The target was the MORN repeat-containing protein from Faustovirus.

Target sequence: MSFEVLPDEMIVEMMWLVPRAYGHLSQLNKRCKGIVAPHLEWAKTASCAKVTAENIEYWVLPNGQRHGKYKSYFDTGDLGYEATYVDGMKHGNSVAWDKSGHLCYKFQWVNNEFHGENITYLFDGATVITRYNRGKCIEVIQI

Starting minibinder sequence: MKELRKLLKDIKKDPKAPGVMESMRRAFRAKLEELKENGGSMEAVDEAPKIAAQMEDAVYGNDDNQ

Backbone model:
Amino acid sequence: MSFEVLPDEMIVEMMWLVPRAYGHLSQLNKRCKGIVAPHLEWAKTASCAKVTAENIEYWVLPNGQRHGKYKSYFDTGDLGYEATYVDGMKHGNSVAWDKSGHLCYKFQWVNNEFHGENITYLFDGATVITRYNRGKCIEVIQI
Amino acid sequence: MKELRKLLKDIKKDPKAPGVMESMRRAFRAKLEELKENGGSMEAVDEAPKIAAQMEDAVYGNDDNQ
């Protein structure tokens, strides 16, 4: 009924029991927003639903945006592709393998832009490494 | 780089085609190997991963609540 009379710890406990309540509590009033705000990243993860289909699995927020790991498998069941999403955007690593289980490439992302090092594993065992700052290639570091 | 751009167009037309994951990885790695052997420019070495990322988006979709 009135959340104004509940102790802060009870409001947090309600969020822990019903993670999807984070959005409602954060918009209810300034007090509730302040109480739940430190738990945003936890609430996002706890509110995600897993989506599975043939050879793919990923997690989505209540609004349908991808959040967390995305995985795709070959028809053999071996992992073929993995990416990390935050609020619908690539953030962290994306990694691709061949059917033999060898790495093909590993890209680093911040909000759908290359950021950090992109590593490509060549057929001869060599690598090509490129460094990015927010989508701009700033260096080729071949090893 | 025409090879990678052509493959991207083909993938966009049929992103569920059998073997698309193998094809895009083989083509991307082969392009970078060619650039390494032939002394490819920074521009080419930058463009290839960006085309590969567009292929990934075509196969796996952008996260736009589809």
């Amino acid at each position: 009924m009135s959340f104004e009379v509940l102790p802060d710890e009870m409001i947090v406990e309600m969020m822990w029991l019903v993670p999807r309540a984070y959005g409602h509590l954060s918009q209810l009033n300034k007090r509730c927003k302040g109480i739940v705000a430190p738990h945003l990243e936890w609430a996002k993860t706890a509110s995600c639903a897993k989506v599975t289909a043939e050879n793919i699995e990923y997690w989505v927020l209540p609004n349908g945006q991808r959040h967390g790991k995305y995985k795709s498998y070959f028809d053999t069941g071996d992992l073929g592709y993995e990416a990390t999403y935050v609020d619908g955007m690539k953030h962290g690593n994306s990694v691709a393998w061949d059917k033999s289980g060898h790495l093909c490439y590993k890209f680093q992302w911040v909000n759908n832009e290359f950021h950090g090092e992109n590593i490509t594993y060549l057929f001869d065992g060599a690598t090509v490494i490129t460094r990015y700052n927010r989508g701009k290639c700033i260096e080729v570091i071949q090893i | 780089m025409k090879e990678l751009r052509k493959l991207l167009k083909d993938i966009k037309k049929d992103p569920k085609a059998p073997g698309v994951m193998e094809s895009m990885r083989r083509a991307f790695r082969a392009k970078l190997e060619e650039l390494k052997e032939n002394g490819g420019s920074m521009e080419a070495v930058d463009e290839a991963p960006k085309i590969a990322a567009q292929m990934e988006d075509a196969v796996y979709g952008n996260d736009d609540n589809q």

Structures and outcomes alike came from computational prediction, and none was confirmed by experiment.

Trial 1 changed the binder's D to F at position 46 and E to M at position 56. Predicted binding was greatly reduced. D46 had hydrogen-bonded to target Y132, while E56 had bonded to target Y81 and Y105 and formed a salt bridge with K90. Neither new side chain could supply such bonds, a plausible cost, but no reliable pose emerged to inspect.

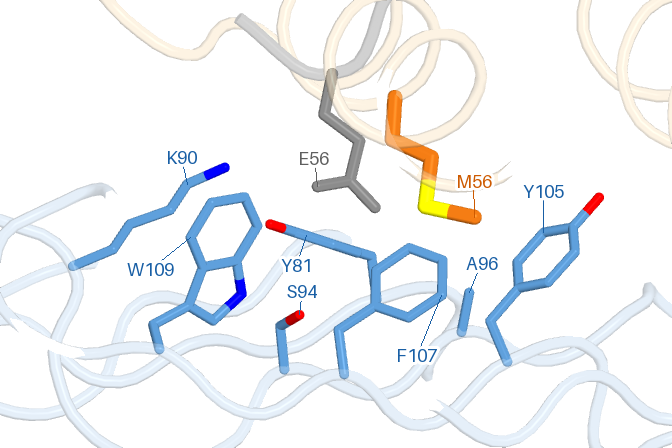
E to M at position 56 near target Y81, K90 and Y105, with the old side chain gray, the new one orange and target residues blue. Dashes in these pictures mark polar contacts in a single prediction; some don't hold up in repeat predictions, and the text doesn't count them.

Trial 2, D to T at position 57 and Y to F at position 60, came out far behind the starting design in the prediction. T57 gave up the salt bridge to target K90. F60 still lay against target Y70, S72 and Y81 but lost a backbone hydrogen bond to R66. The missing charge pair may have mattered, though neither mutation was tested alone.

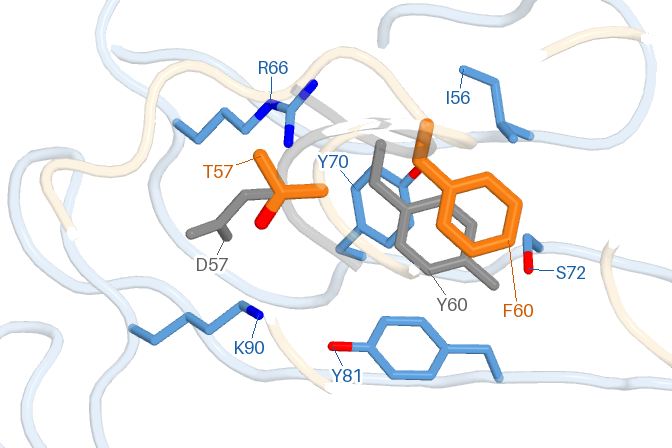
D to T at position 57 and Y to F at position 60, with target R66, Y70, Y81 and K90.

In trial 3, M to F at position 21 and L to F at position 32 were predicted to impair binding. The flexible M21 had rested on target F74 and G80, whereas the rigid ring found no stable partner. F32 only repeated leucine's contacts with target T120 and V128.

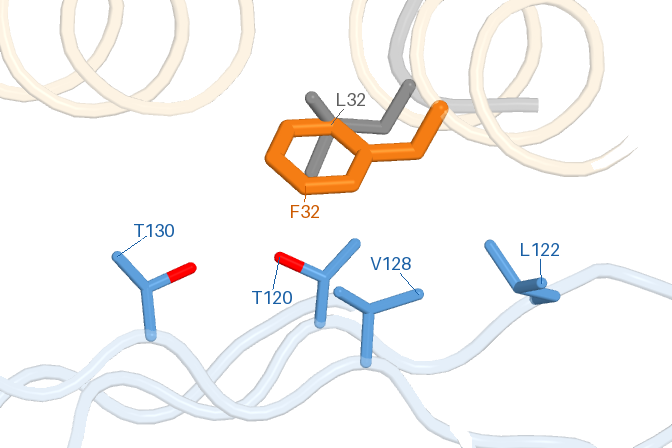
L to F at position 32, beside target T120 and V128.

Trial 4 paired F to M at position 28 with Y to W at position 60, and predicted binding was reduced. M28 lost touch with target F107, and W60 with target S72. Either could have loosened the fit against the target's strands.

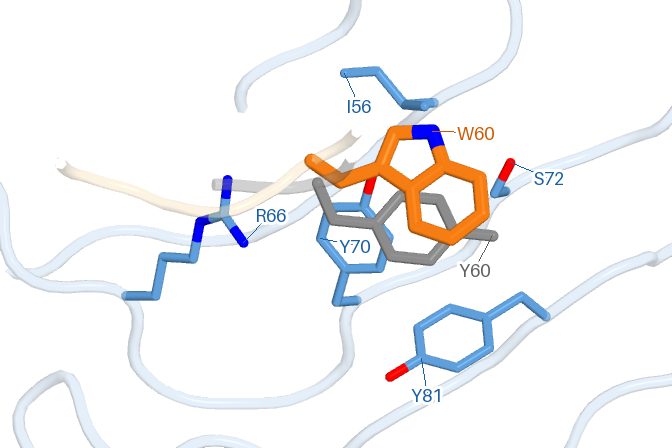
Y to W at position 60, near target Y70, S72 and Y81.

Trial 5 combined E to A at position 33, E to N at position 56 and N to R at position 65. Predicted binding was essentially unchanged. N56 lost the salt bridge to target K90 but still hydrogen-bonded to Y105. A33 removed a negative charge near target D124, perhaps compensating, and R65 made no lasting contact.

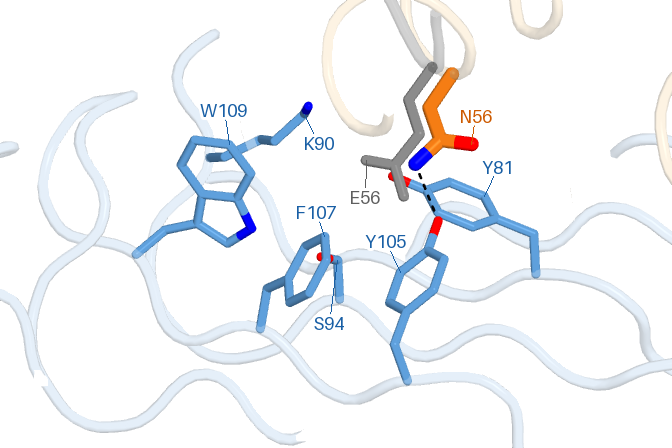
E to N at position 56, among target Y81, K90 and Y105.

Trial 6, K to T at position 50 and E to F at position 56, was predicted to impair binding severely. The binder adopted a different pose, with T50 hydrogen-bonded to target Y132 and F56 against target Y105 and T120. Losing E56's polar links may have removed an anchor for the original placement.

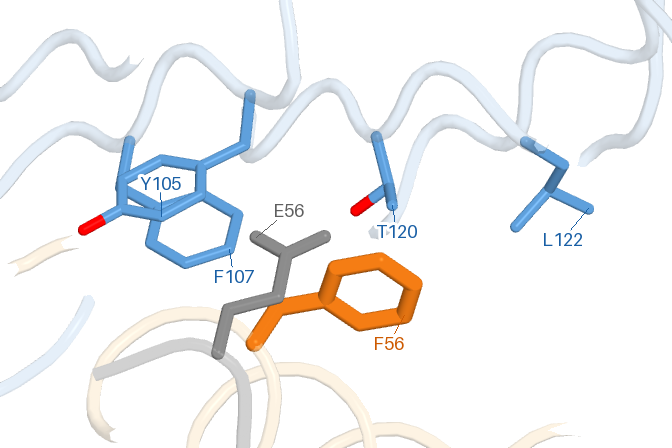
E to F at position 56 near target Y105 and T120, with the old binder laid onto the new pose.

Trial 7 made M to L at position 21, E to Q at position 22 and R to I at position 25. It came out behind in the prediction. L21 added contact with target S72, but Q22 exchanged a salt bridge to target K99 for a hydrogen bond. I25 touched target F74, A96 and C104, perhaps too little to replace arginine's bonds to the backbone of G80 and W97.

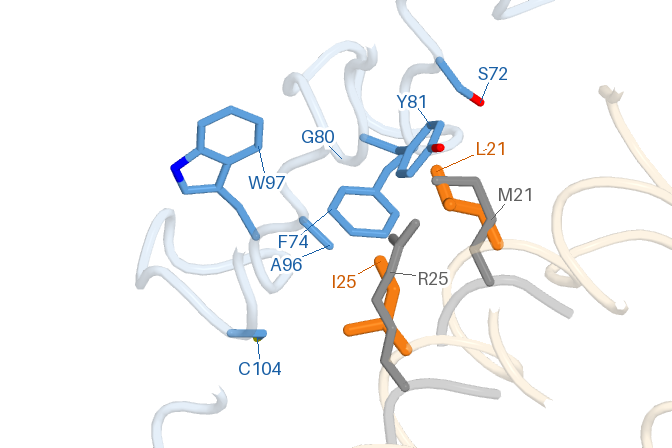
M to L at position 21 and R to I at position 25, with target F74, G80 and A96.

In trial 8, M to Y at position 21, D to N at position 46 and K to W at position 50 sharply reduced predicted binding. Like phenylalanine earlier, Y21 had no stable contact. N46 kept its hydrogen bonds to target Y132, while W50 lay against target F114 and G135 without lysine's bond to the G135 backbone. The bulky rings seemed the likelier liabilities.

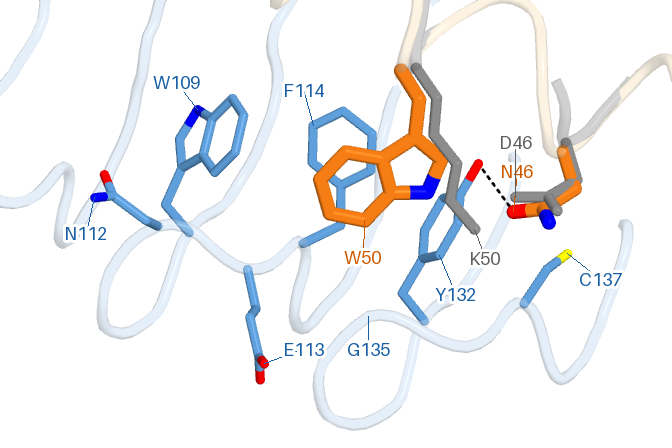
D to N at position 46 and K to W at position 50, near target F114, Y132 and G135.

Trial 9, P to N at position 49 and Y to F at position 60, was predicted to improve binding, and this design replaced the start as the baseline. Proline had touched target F107 and F114; asparagine kept F114 and hydrogen-bonded to the hydroxyls of T130 and Y132. F60 preserved tyrosine's contacts, and binder N62 gained a bond to target R66. The new bonds offered an explanation, though neither mutation was isolated.

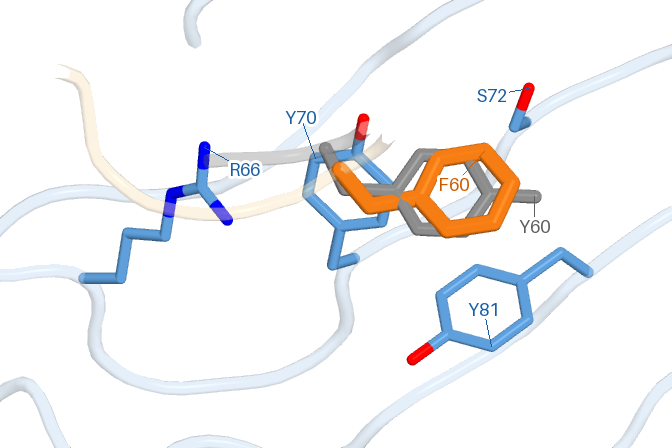
Y to F at position 60, beside target R66, Y70, S72 and Y81.

Trial 10 changed G to A at position 40 and K to E at position 50, leaving predicted binding about level with the new baseline. Binder position 40, in a loop, still had no steady partner. E50 kept contact with target F114 but lost the bond to G135, which therefore appeared dispensable.

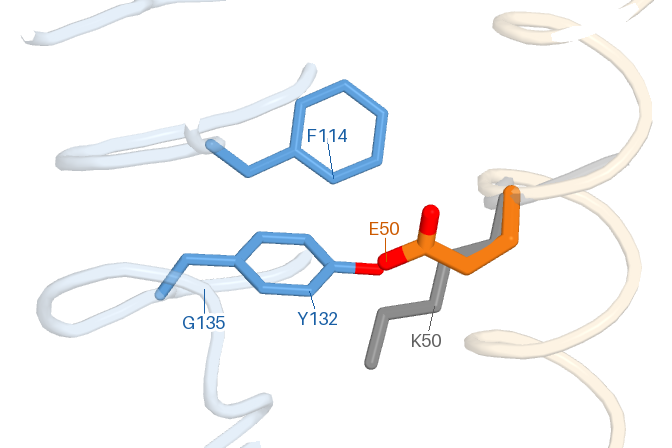
K to E at position 50, near target F114 and G135.

With D to H at position 46 and K to Q at position 50, trial 11 roughly tied the baseline in the prediction. Histidine reproduced aspartate's hydrogen bond to target Y132 and its contact with C137, suggesting that a negative charge was unnecessary there. Q50 only grazed target F114.

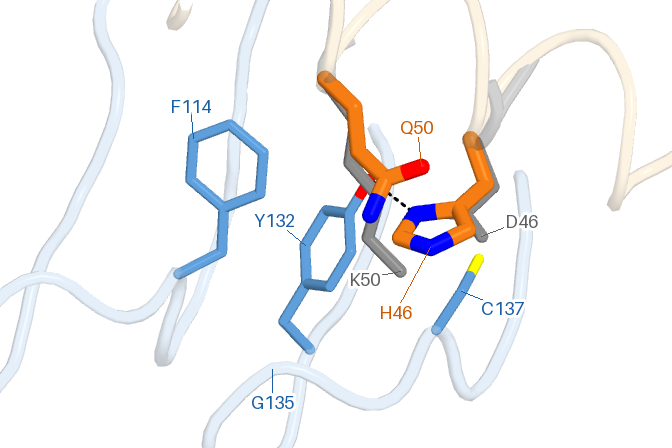
D to H at position 46 and K to Q at position 50, with target F114, Y132 and C137.

Trial 12, N to S at position 49 and E to Y at position 56, came out behind in the prediction. The shorter S49 lost the bonds to target T130 and Y132, and Y56 left target Y81 and K90 for A96 and C104. The pose shifted, and binder R25 lost its bonds to target G80 and W97.

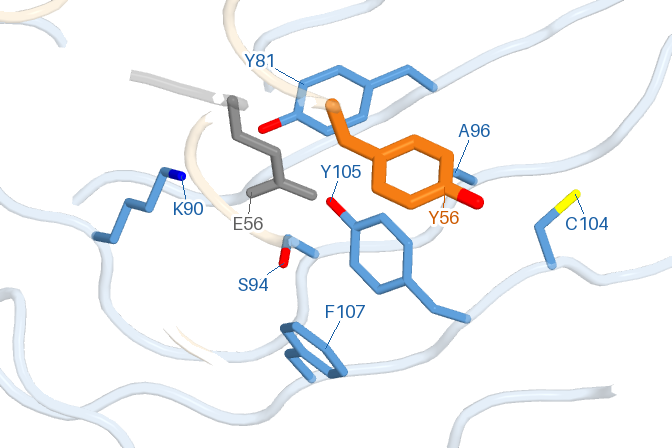
E to Y at position 56, among target Y81, K90, A96 and Y105.

In trial 13, L to Y at position 32 accompanied N to S at position 49, and predicted binding was reduced. Y32 added contact with target L122, but S49 merely brushed its neighbours and the pose shifted again. Serine was common to both shifts, suggesting that it was too small to keep this helix seated.

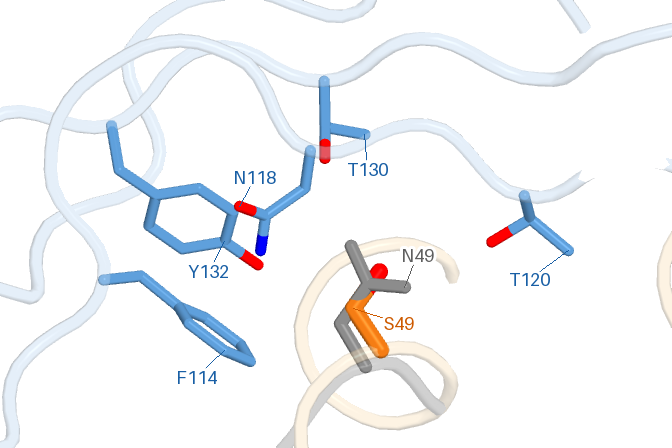
N to S at position 49, near target F114, T130 and Y132.

Trial 14 made K to V at position 36 and F to S at position 60. It fell far behind in the prediction. K36 had formed a salt bridge with target D124, and F60 had covered target Y70, S72 and Y81. Removing both the charge and the ring probably cost these interactions, although the resulting pose was too uncertain to read.

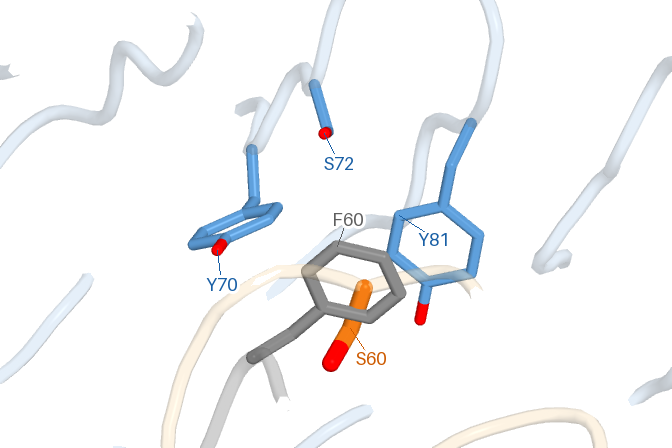
F to S at position 60, beside target Y70, S72 and Y81.

Trial 15, A to S at position 30 and N to Q at position 62, made little difference to predicted binding. Like alanine, S30 only skimmed target F123. Q62 lost the hydrogen bond to target R66, so that loop contact seemed to contribute little.

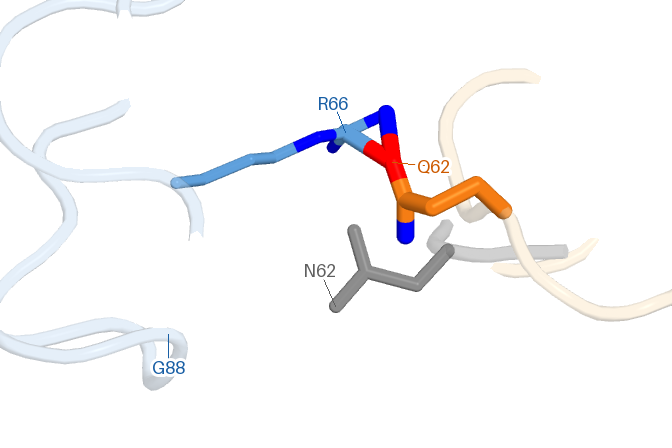
N to Q at position 62, near target R66 and G88.

Trial 16 paired F to H at position 28 with E to Q at position 33 and came out ahead in the prediction, becoming the baseline. H28 gave up target F107 but stayed against Y105 and gained a hydrogen bond to T120. E33 had placed a negative charge beside target D124, whereas the neutral Q33 bonded to D124 and the F123 backbone. The added bonding, the relieved repulsion or both could have helped.

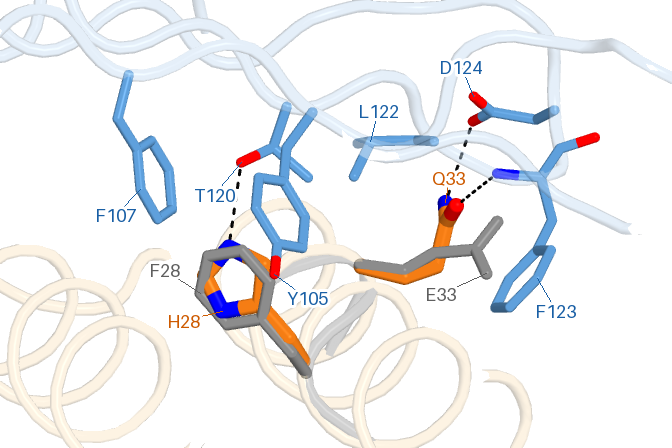
F to H at position 28 and E to Q at position 33, with target Y105, T120, F123 and D124.

After V to Y at position 45 and N to H at position 49 in trial 17, predicted binding was about the same. Y45 kept target V140, reached V128 and hydrogen-bonded to Q142. H49 exchanged asparagine's bonds for broader contact with target F107, N118 and T130. Gains and losses may have cancelled, and neither mutation was kept.

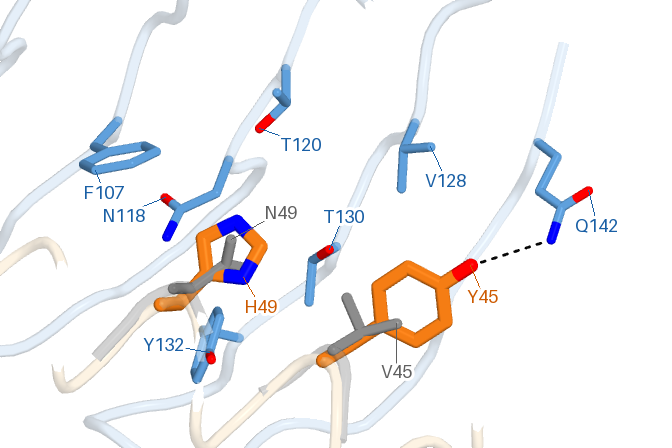
V to Y at position 45 and N to H at position 49, near target F107, V128, T130 and Q142.

Trial 18, R to K at position 25 and H to L at position 28, left predicted binding largely unchanged. Lysine maintained arginine's bonds to the backbone of target G80 and W97. L28 lost the bond to target T120 but restored hydrophobic contact with F107, apparently an even trade. The baseline stayed.

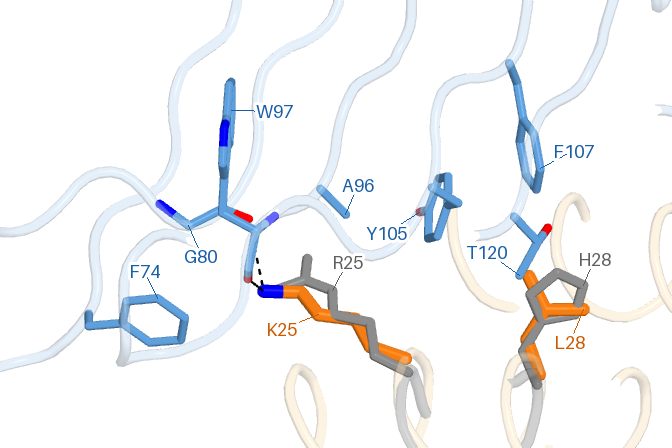
R to K at position 25 and H to L at position 28, with target G80, W97, F107 and T120.

Trial 19 combined K to E at position 16, R to F at position 25 and L to M at position 32. Predicted binding was improved, and all were carried forward. F25 gave up arginine's hydrogen bonds but kept target A96, C104 and Y105 and also spread across F74, G80 and Y81. E16 had no steady contact, and M32 matched leucine's. A ring filling this largely aromatic patch was the likeliest explanation, although no variant isolated it.

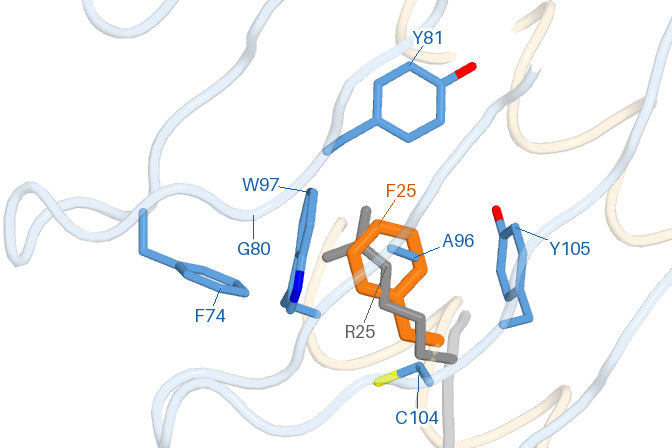
R to F at position 25, among target F74, Y81, A96, C104 and Y105.

The trial 19 design was the best overall, far ahead of the start in the prediction. It carried E16, F25, H28, M32, Q33, N49 and F60.

Final sequence: MKELRKLLKDIKKDPEAPGVMESMFRAHRAKMQELKENGGSMEAVDEANKIAAQMEDAVFGNDDNQ

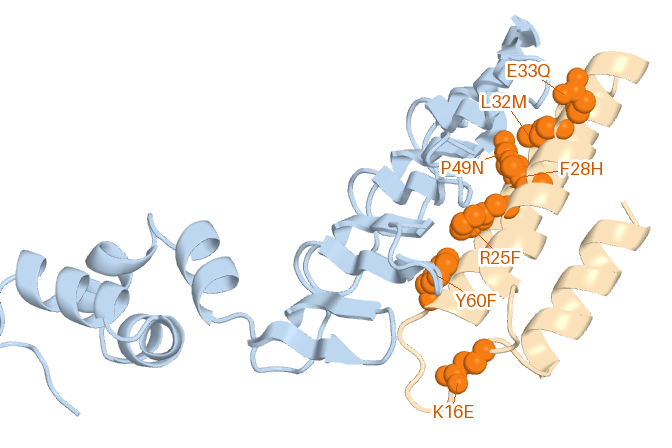
The final complex, with the target pale blue, the binder pale orange and side chains that differ from the start as orange spheres.

The predictions favored a binder that laid two helices across the target's strands, mixing hydrophobic contact with well-placed polar groups. Because mutations always came in groups, each preference remained an inference. On one helix, the favored residues were phenylalanine at 25 for the patch around target F74, Y81 and Y105, flexible methionine at 21, histidine or leucine at 28, and methionine or leucine at 32. Neutral Q33 and positive K36 suited target D124, while the unmutated R29 paired with target D98.

On the other helix, the predictions favored a hydrogen-bonding side chain at 46 for target Y132, asparagine or histidine at 49 beside target T130, and acidic residues at 56 and 57 for target K90, with asparagine tolerated at 56. Phenylalanine or tyrosine at 60 suited target Y70 and Y81. They disfavored designs with aromatic rings at 21 or 32, serine at 49, hydrophobic or aromatic side chains at 56, threonine at 57, and serine or tryptophan at 60.